The chemical problem at this site on Clostridium alanine racemase is one of mixed polarity. A binder has to cover strands rich in nonpolar side chains while accommodating the charged residues and polar backbone groups around them. The binder considered here is a 90-residue minibinder. All structures and binding effects described are computed, and none is measured.

Target sequence: MKFTKIGGIPTWIQDAEYPQCPKCGEKMMFVGQVSMEDLEEYGEGIYYGFICNECKIAATGYQQT

Starting binder sequence: GPPPFPVAVMPIPFEEIKIFKKRIVEKNGPENPGNAGQPIEKLKKKLEEEGEPEVSEEELKKLWLKAMRKIMKKYKKLRKELKKLKKKNQ

Here is the predicted structure of the unmutated complex.
Amino acid sequence: MKFTKIGGIPTWIQDAEYPQCPKCGEKMMFVGQVSMEDLEEYGEGIYYGFICNECKIAATGYQQT
Amino acid sequence: GPPPFPVAVMPIPFEEIKIFKKRIVEKNGPENPGNAGQPIEKLKKKLEEEGEPEVSEEELKKLWLKAMRKIMKKYKKLRKELKKLKKKNQ
């Protein structure tokens, strides 16, 4: 699992982008990432997971080449 | 390829992600850019009170992969519906 990470710094394919929590507006914390390759799916992108623990909200983003 | 698009906030099952909170805090640190806007010290203190179970890094990666597969299935469904709506509105 080459692009599966928990915590740390995301492997951004494009510009770094942390989403804002839709409830409180604070930037969400990076949880982990997984590539399409590691998911055994078609595609060349990475899904990034984020969390706002105070609001109990989690979200994802996606970047590709 | 398609042009870059902003990171979208898509709701996902919080309880499938909560087991990673302690490891996130331990790895991200206060100087990590991924911690911007979140009070890491507050989260760290809360997790110490909860007494999270010990899980190996490889087990955590497997659980993360499984959680992301579930989320991916939901996004595929949403993408198909959005594609249908865009085509219908042309």
């Amino acid at each position: 699992m080459k692009f599966t990470k928990i915590g740390g710094i995301p492997t951004w394919i494009q510009d770094a982008e942390y989403p804002q929590c839709p409830k409180c507006g604070e930037k969400m914390m990076f949880v982990g990432q997984v590539s399409m390759e590691d998911l055994e799916e078609y595609g060349e992108g990475i899904y990034y997971g984020f969390i706002c623990n105070e609001c109990k909200i989690a979200a994802t983003g996606y970047q590709q080449t | 390829g398609p042009p870059p698009f902003p990171v979208a906030v898509m709701p996902i099952p919080f309880e499938e992600i909560k087991i990673f909170k302690k490891r996130i805090v331990e790895k991200n640190g206060p100087e990590n850019p991924g911690n911007a806007g979140q009070p890491i010290e507050k989260l760290k203190k809360k997790l110490e009170e909860e007494g999270e179970p010990e899980v190996s890094e490889e087990e955590l990666k497997k659980l993360w992969l499984k959680a992301m597969r579930k989320i991916m299935k939901k996004y595929k469904k949403l993408r198909k519906e959005l594609k249908k709506l865009k085509k219908k509105n042309q």

Each round makes one mutation in the reference, which is the best design so far and initially the starting sequence.

In round 1, with I24->E, the modelled association with the target deteriorates sharply. I24, in the binder's first helix, rests against target M29 and V31, whereas the variant cannot be placed reliably. Burying a carboxylate against these nonpolar side chains is probably too costly.

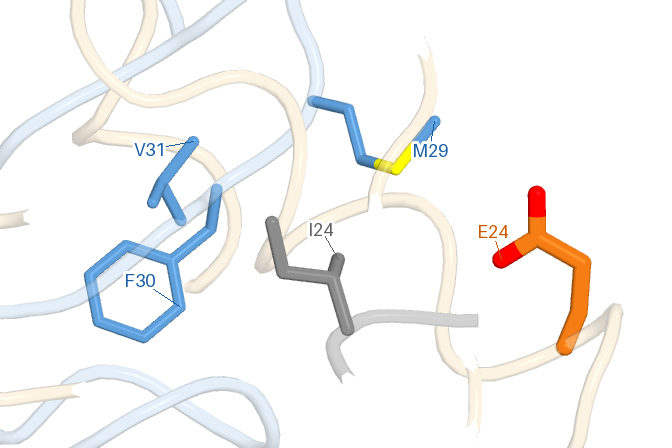
I24->E overlaid on the reference pose, with the old side chain in gray, the new one in orange and target M29, F30 and V31 in blue. Each close-up shows one of several predicted models, with close polar atoms joined by dashes; the text follows the consensus of the predictions, so the two can differ.

Round 2 makes F20->T, and judged against the reference, the predicted hold is far looser. One helical turn from position 24, binder F20 contacts target I6 and V31. No dependable binding mode emerges with threonine, which may be too small and polar to span that patch.

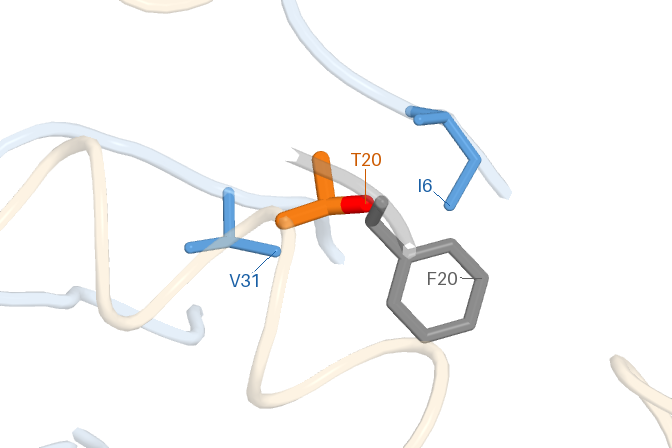
F20->T overlaid on the reference pose, with target I6 and V31.

As for M72->I in round 3, the variant is predicted to bind much like the reference. In the binder's third helix, methionine reaches target M36, L39 and Y47, while isoleucine keeps only Y47. The longer reach appears dispensable, although a new contact between binder L65 and target V34 may compensate.

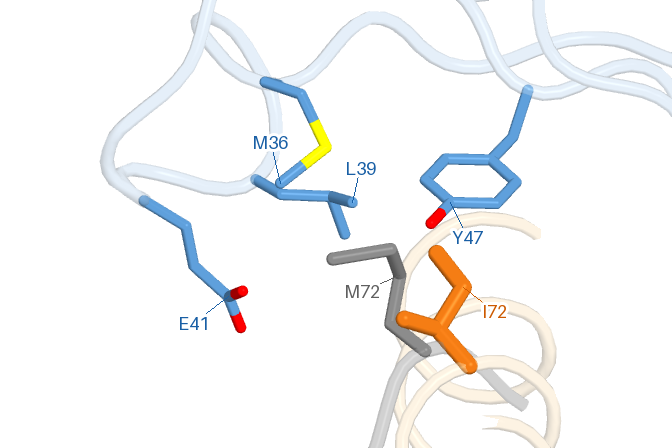
M72->I with target M36, L39, E41 and Y47.

In round 4, the affinity of the R69->Y variant is estimated to be far lower than that of the reference. Binder R69, also in the third helix, lies against target L39, and the variant has no well-defined placement. A rigid ring may fit poorly here, and the positive charge may be missed near target D38 and E40.

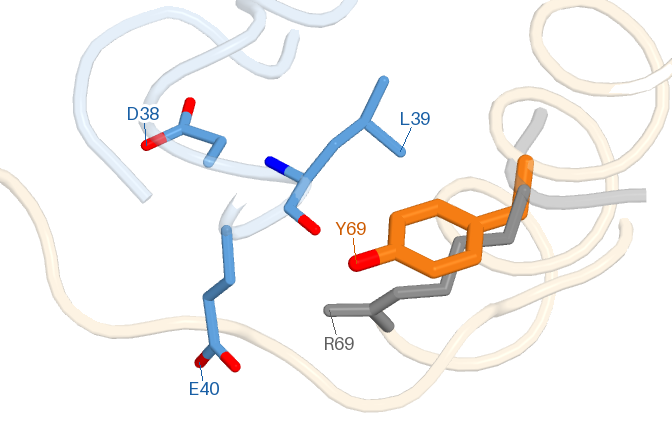
R69->Y overlaid on the reference pose, with target D38, L39 and E40.

Round 5 introduces P4->S, and predicted affinity stays about the same. Neither residue makes a lasting target contact from this binder loop, which is consistent with the lack of effect. The starting design remains the reference.

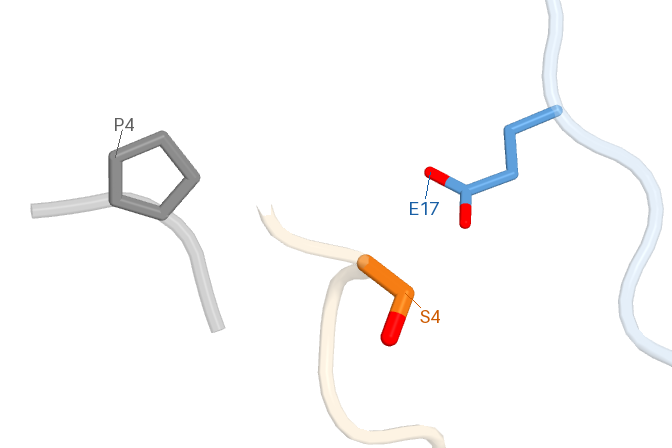
P4->S near target E17, with the earlier binder overlaid on the new pose.

With F14->E in round 6, the computed association improves greatly. F14, in the binder's first helix, touches target I51, N53, K56 and I57, while glutamate contacts only K56. Its negative charge plausibly suits that lysine, which initially lies close to binder K21, although no salt bridge is seen.

The binder also shifts. Its F5 gains target E17 and G61 and its V7 gains target T60, while its V9 leaves target P19 and its I12 loses a backbone hydrogen bond to target A58. The benefit may therefore reflect the whole rearrangement. This variant becomes the reference.

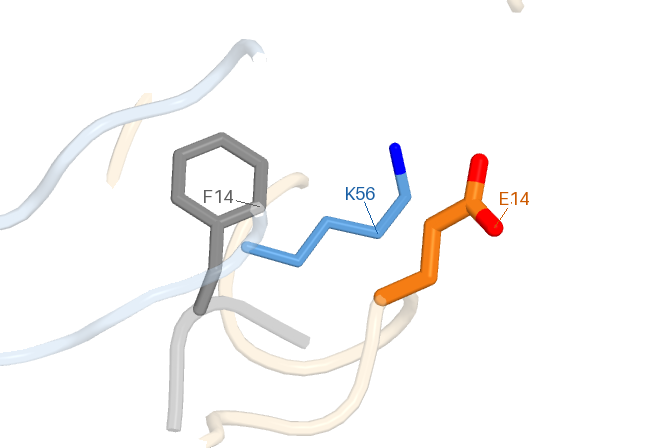
F14->E beside target K56, with the earlier binder overlaid on the new pose.

Round 7 makes M68->F, and against the new reference the predicted hold is much looser. From the binder's third helix, M68 fits against target V34, Y47 and G49. The variant yields no trustworthy complex, suggesting that this space accepts a flexible chain more readily than a broad ring.

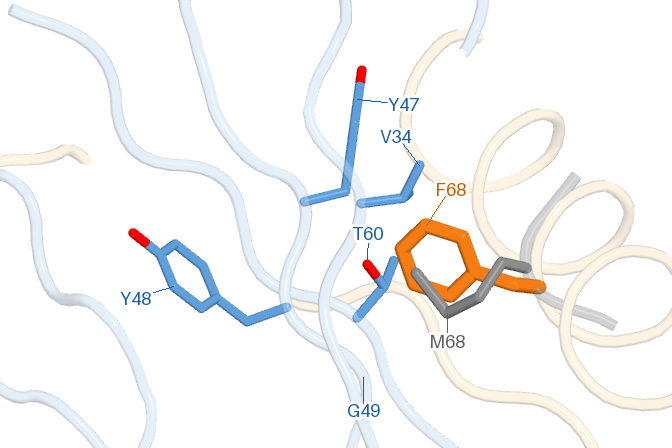
M68->F with target V34, Y47, Y48, G49 and T60.

For I12->A in round 8, binding is expected to be far weaker. This binder loop residue keeps its backbone hydrogen bond to target K56 and its contacts with K56 and I57, but no longer reaches A58. Binder V9, I17 and F20 also lose contacts, though others form. The larger side chain probably helps seat the loop on the target strand.

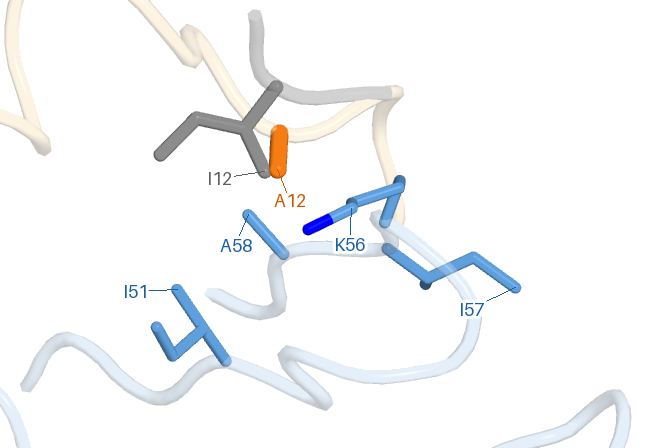
I12->A with target I51, K56, I57 and A58.

In round 9, the affinity of the I71->Q variant is estimated to be below that of the reference. I71, in the binder's third helix, covers target A58, A59 and T60. Glutamine exchanges this packing for a hydrogen bond to T60, and binder F5 changes partners. The polar bond apparently does not repay the lost nonpolar contact.

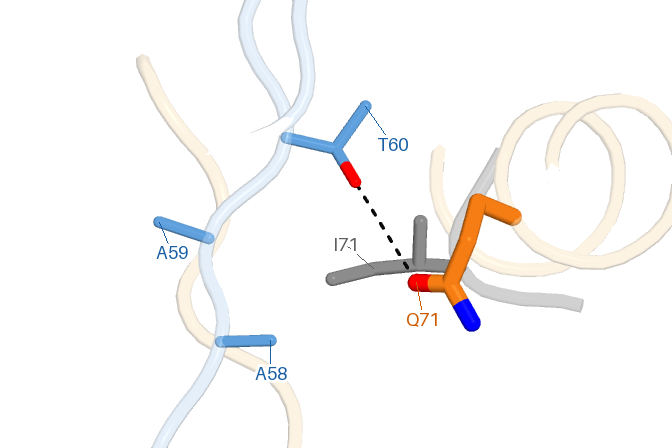
I71->Q with target A58, A59 and T60.

Round 10 introduces I71->L, and predicted affinity goes up. Leucine covers the same target A58, A59 and T60, and some contacts elsewhere disappear, so the contacts do not explain the gain. Leucine's shape or its greater preference for helices may contribute. The mutation joins E14 in the reference.

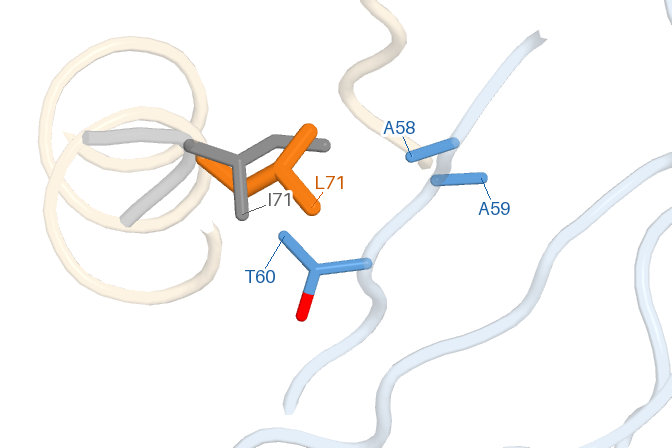
I71->L with target A58, A59 and T60.

With K61->E in round 11, the modelled association seems to hold. Lysine and glutamate both lean on target I6 from the binder's third helix, suggesting that the sign of the charge matters little there. The reference keeps K61.

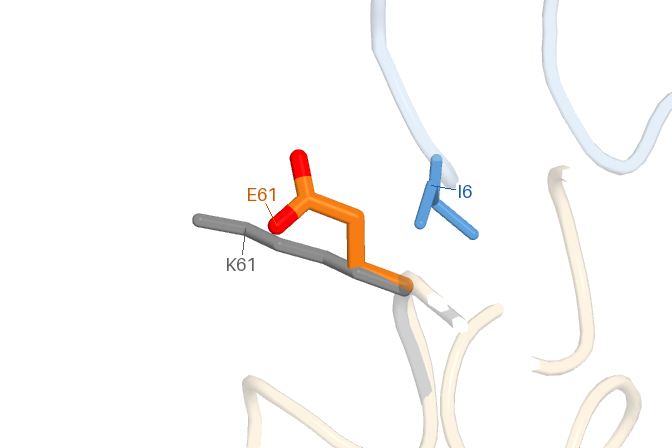
K61->E beside target I6.

Round 12 makes M72->K, and the predicted hold is neither firmer nor looser than that of the reference. Lysine retains methionine's contact with target Y47, adds L39 and forms a salt bridge with target E41, which binder K76 now also engages. The cost of removing water from these charges may offset their pairing. M72 is retained.

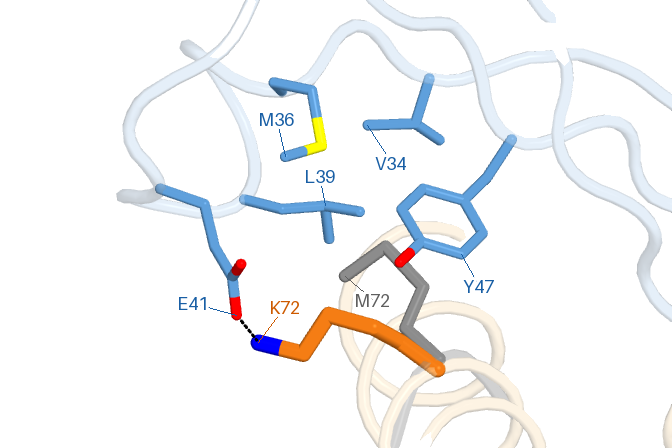
M72->K with target V34, M36, L39, E41 and Y47.

In the case of N28->H, in round 13, computed binding is about as tight as before. Asparagine, in the binder's first helix, hydrogen-bonds to the backbone of target G8. Histidine bonds to G8 through its own backbone and rests on target G7, while neighboring contacts rearrange. The exchange appears even and is not carried forward.

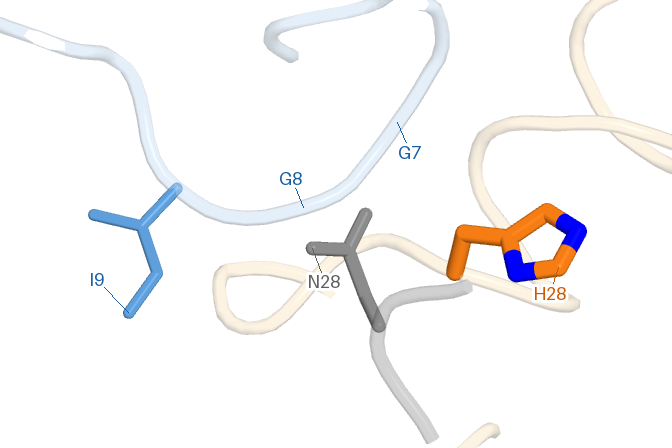
N28->H with target G7, G8 and I9.

In round 14, the affinity of the A36->P variant is estimated to be higher than that of the reference. Alanine in this binder loop only grazes target K27, and proline only grazes target Y18 and K27. Binder P33 gains a contact with target I9, while binder I24 loses target M29. Proline may act indirectly, by stiffening the loop in a suitable shape. The reference now includes P36.

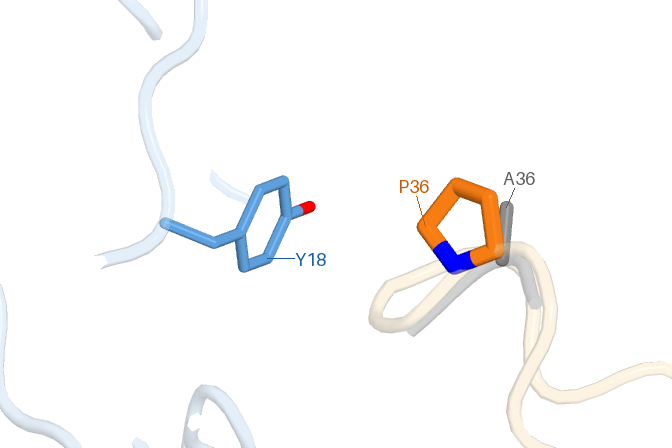
A36->P near target Y18.

Round 15 applies K61->E to this updated reference, and predicted affinity is essentially unchanged. Glutamate sits more fully against target I6 than the binder's lysine, which just brushes it, but the difference seems unimportant. K61 again stays.

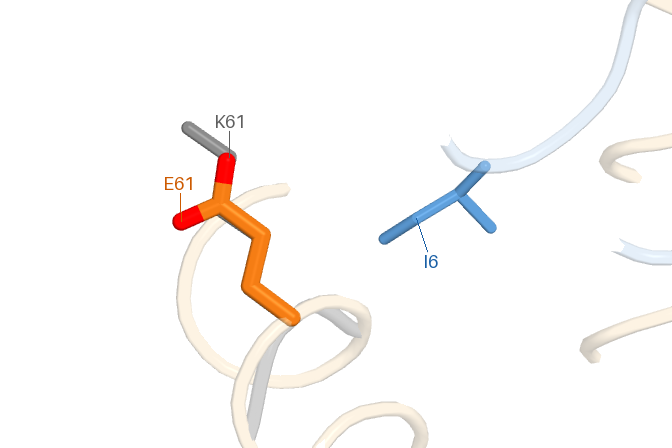
K61->E with target I6.

With R23->N in round 16, the computed association appears steady. Arginine, in the binder's first helix, touches target I6 and hydrogen-bonds to its backbone, while asparagine keeps the contact without the bond. Binder I17 and F20 gain target I51 as binder I12 loses packing against target K56 and I57. These changes may cancel, and R23 is kept.

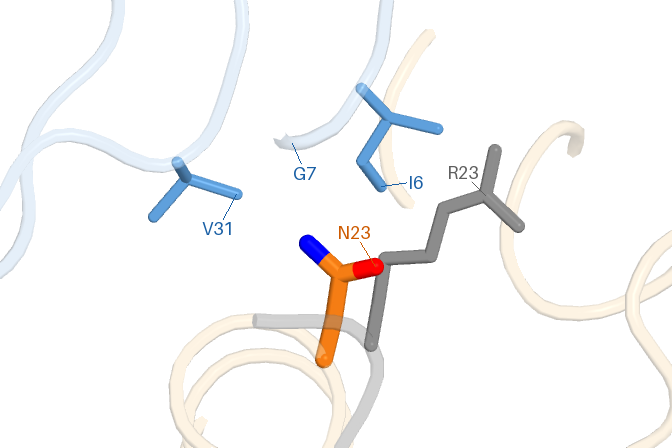
R23->N with target I6, G7 and V31.

Round 17 makes I12->R, and relative to the reference the predicted hold is far looser. Binder I12 lies along target K56, I57 and A58, with a backbone hydrogen bond to K56, whereas the variant's placement is uncertain. A long cation probably suits neither the nonpolar surface nor the adjacent lysine.

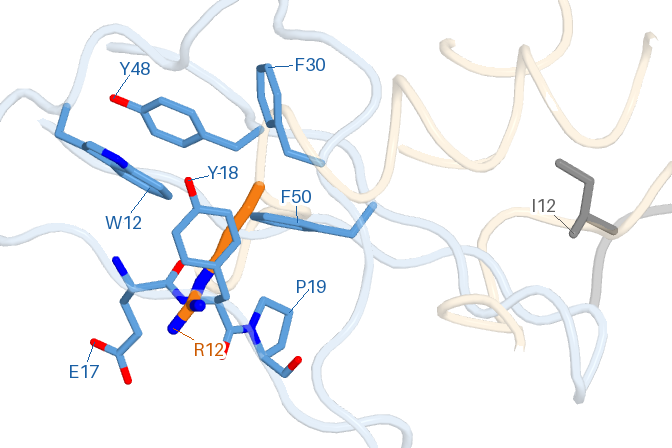
I12->R overlaid on the reference pose, with target W12, E17, Y18, P19, F30, Y48 and F50 drawn.

For A8->V in round 18, binding is expected to match the reference. Both residues in this binder strand form a backbone hydrogen bond with target T60, an interaction that plausibly depends little on the side chain. A8 is retained.

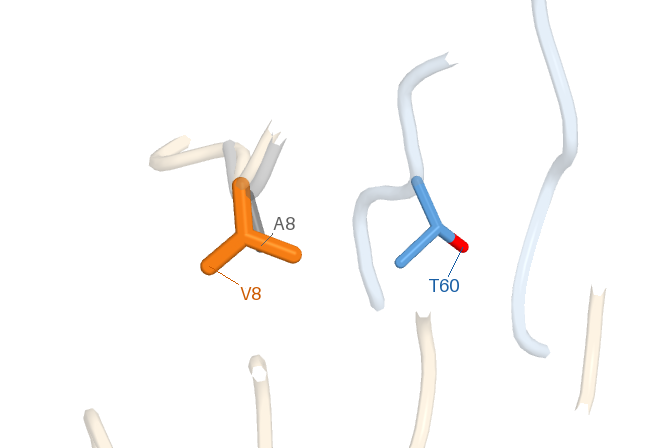
A8->V beside target T60.

The best design overall carries F14->E, A36->P and I71->L, and is predicted to bind far better than the starting design.

Final binder sequence: GPPPFPVAVMPIPEEEIKIFKKRIVEKNGPENPGNPGQPIEKLKKKLEEEGEPEVSEEELKKLWLKAMRKLMKKYKKLRKELKKLKKKNQ

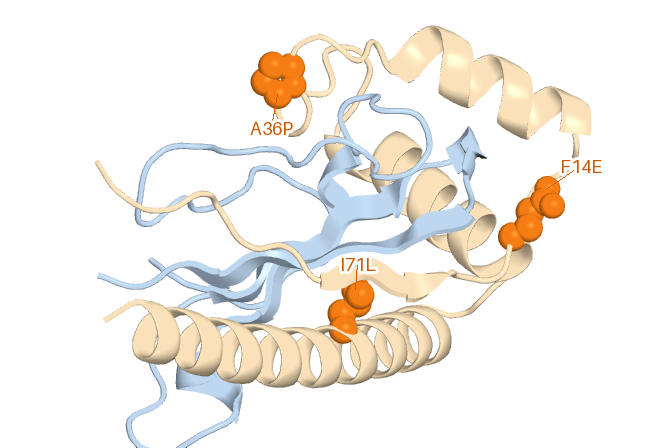
The final complex, with the target in pale blue, the binder in pale orange and the side chains changed by F14->E, A36->P and I71->L as orange spheres.

The predictions favor a binder that pairs with the target's strand backbone and covers the adjoining nonpolar face. In the confidently modelled final complex, binder A8, M10 and I12 form backbone hydrogen bonds with target T60, A58 and K56, respectively. Binder F20, I24 and W64 gather around target V31, although W64 is never varied. The preferred side chains are a sizeable aliphatic one at binder positions 12 and 24, a large hydrophobe at 20, flexible methionine at 68 and leucine at 71. Around this core, the models favor glutamate at 14 near target K56, proline in the loop at 36, and arginine over tyrosine at 69.

Binder positions 4, 8, 23, 28, 61 and 72 tolerate the substitutions tried, and an added salt bridge or hydrogen bond does not by itself raise predicted affinity. The changes to avoid are those that put charge on nonpolar contacts (I12->R, I24->E), shrink them or make them polar (I12->A, F20->T, I71->Q), or replace the flexible side chains at 68 and 69 with aromatic rings.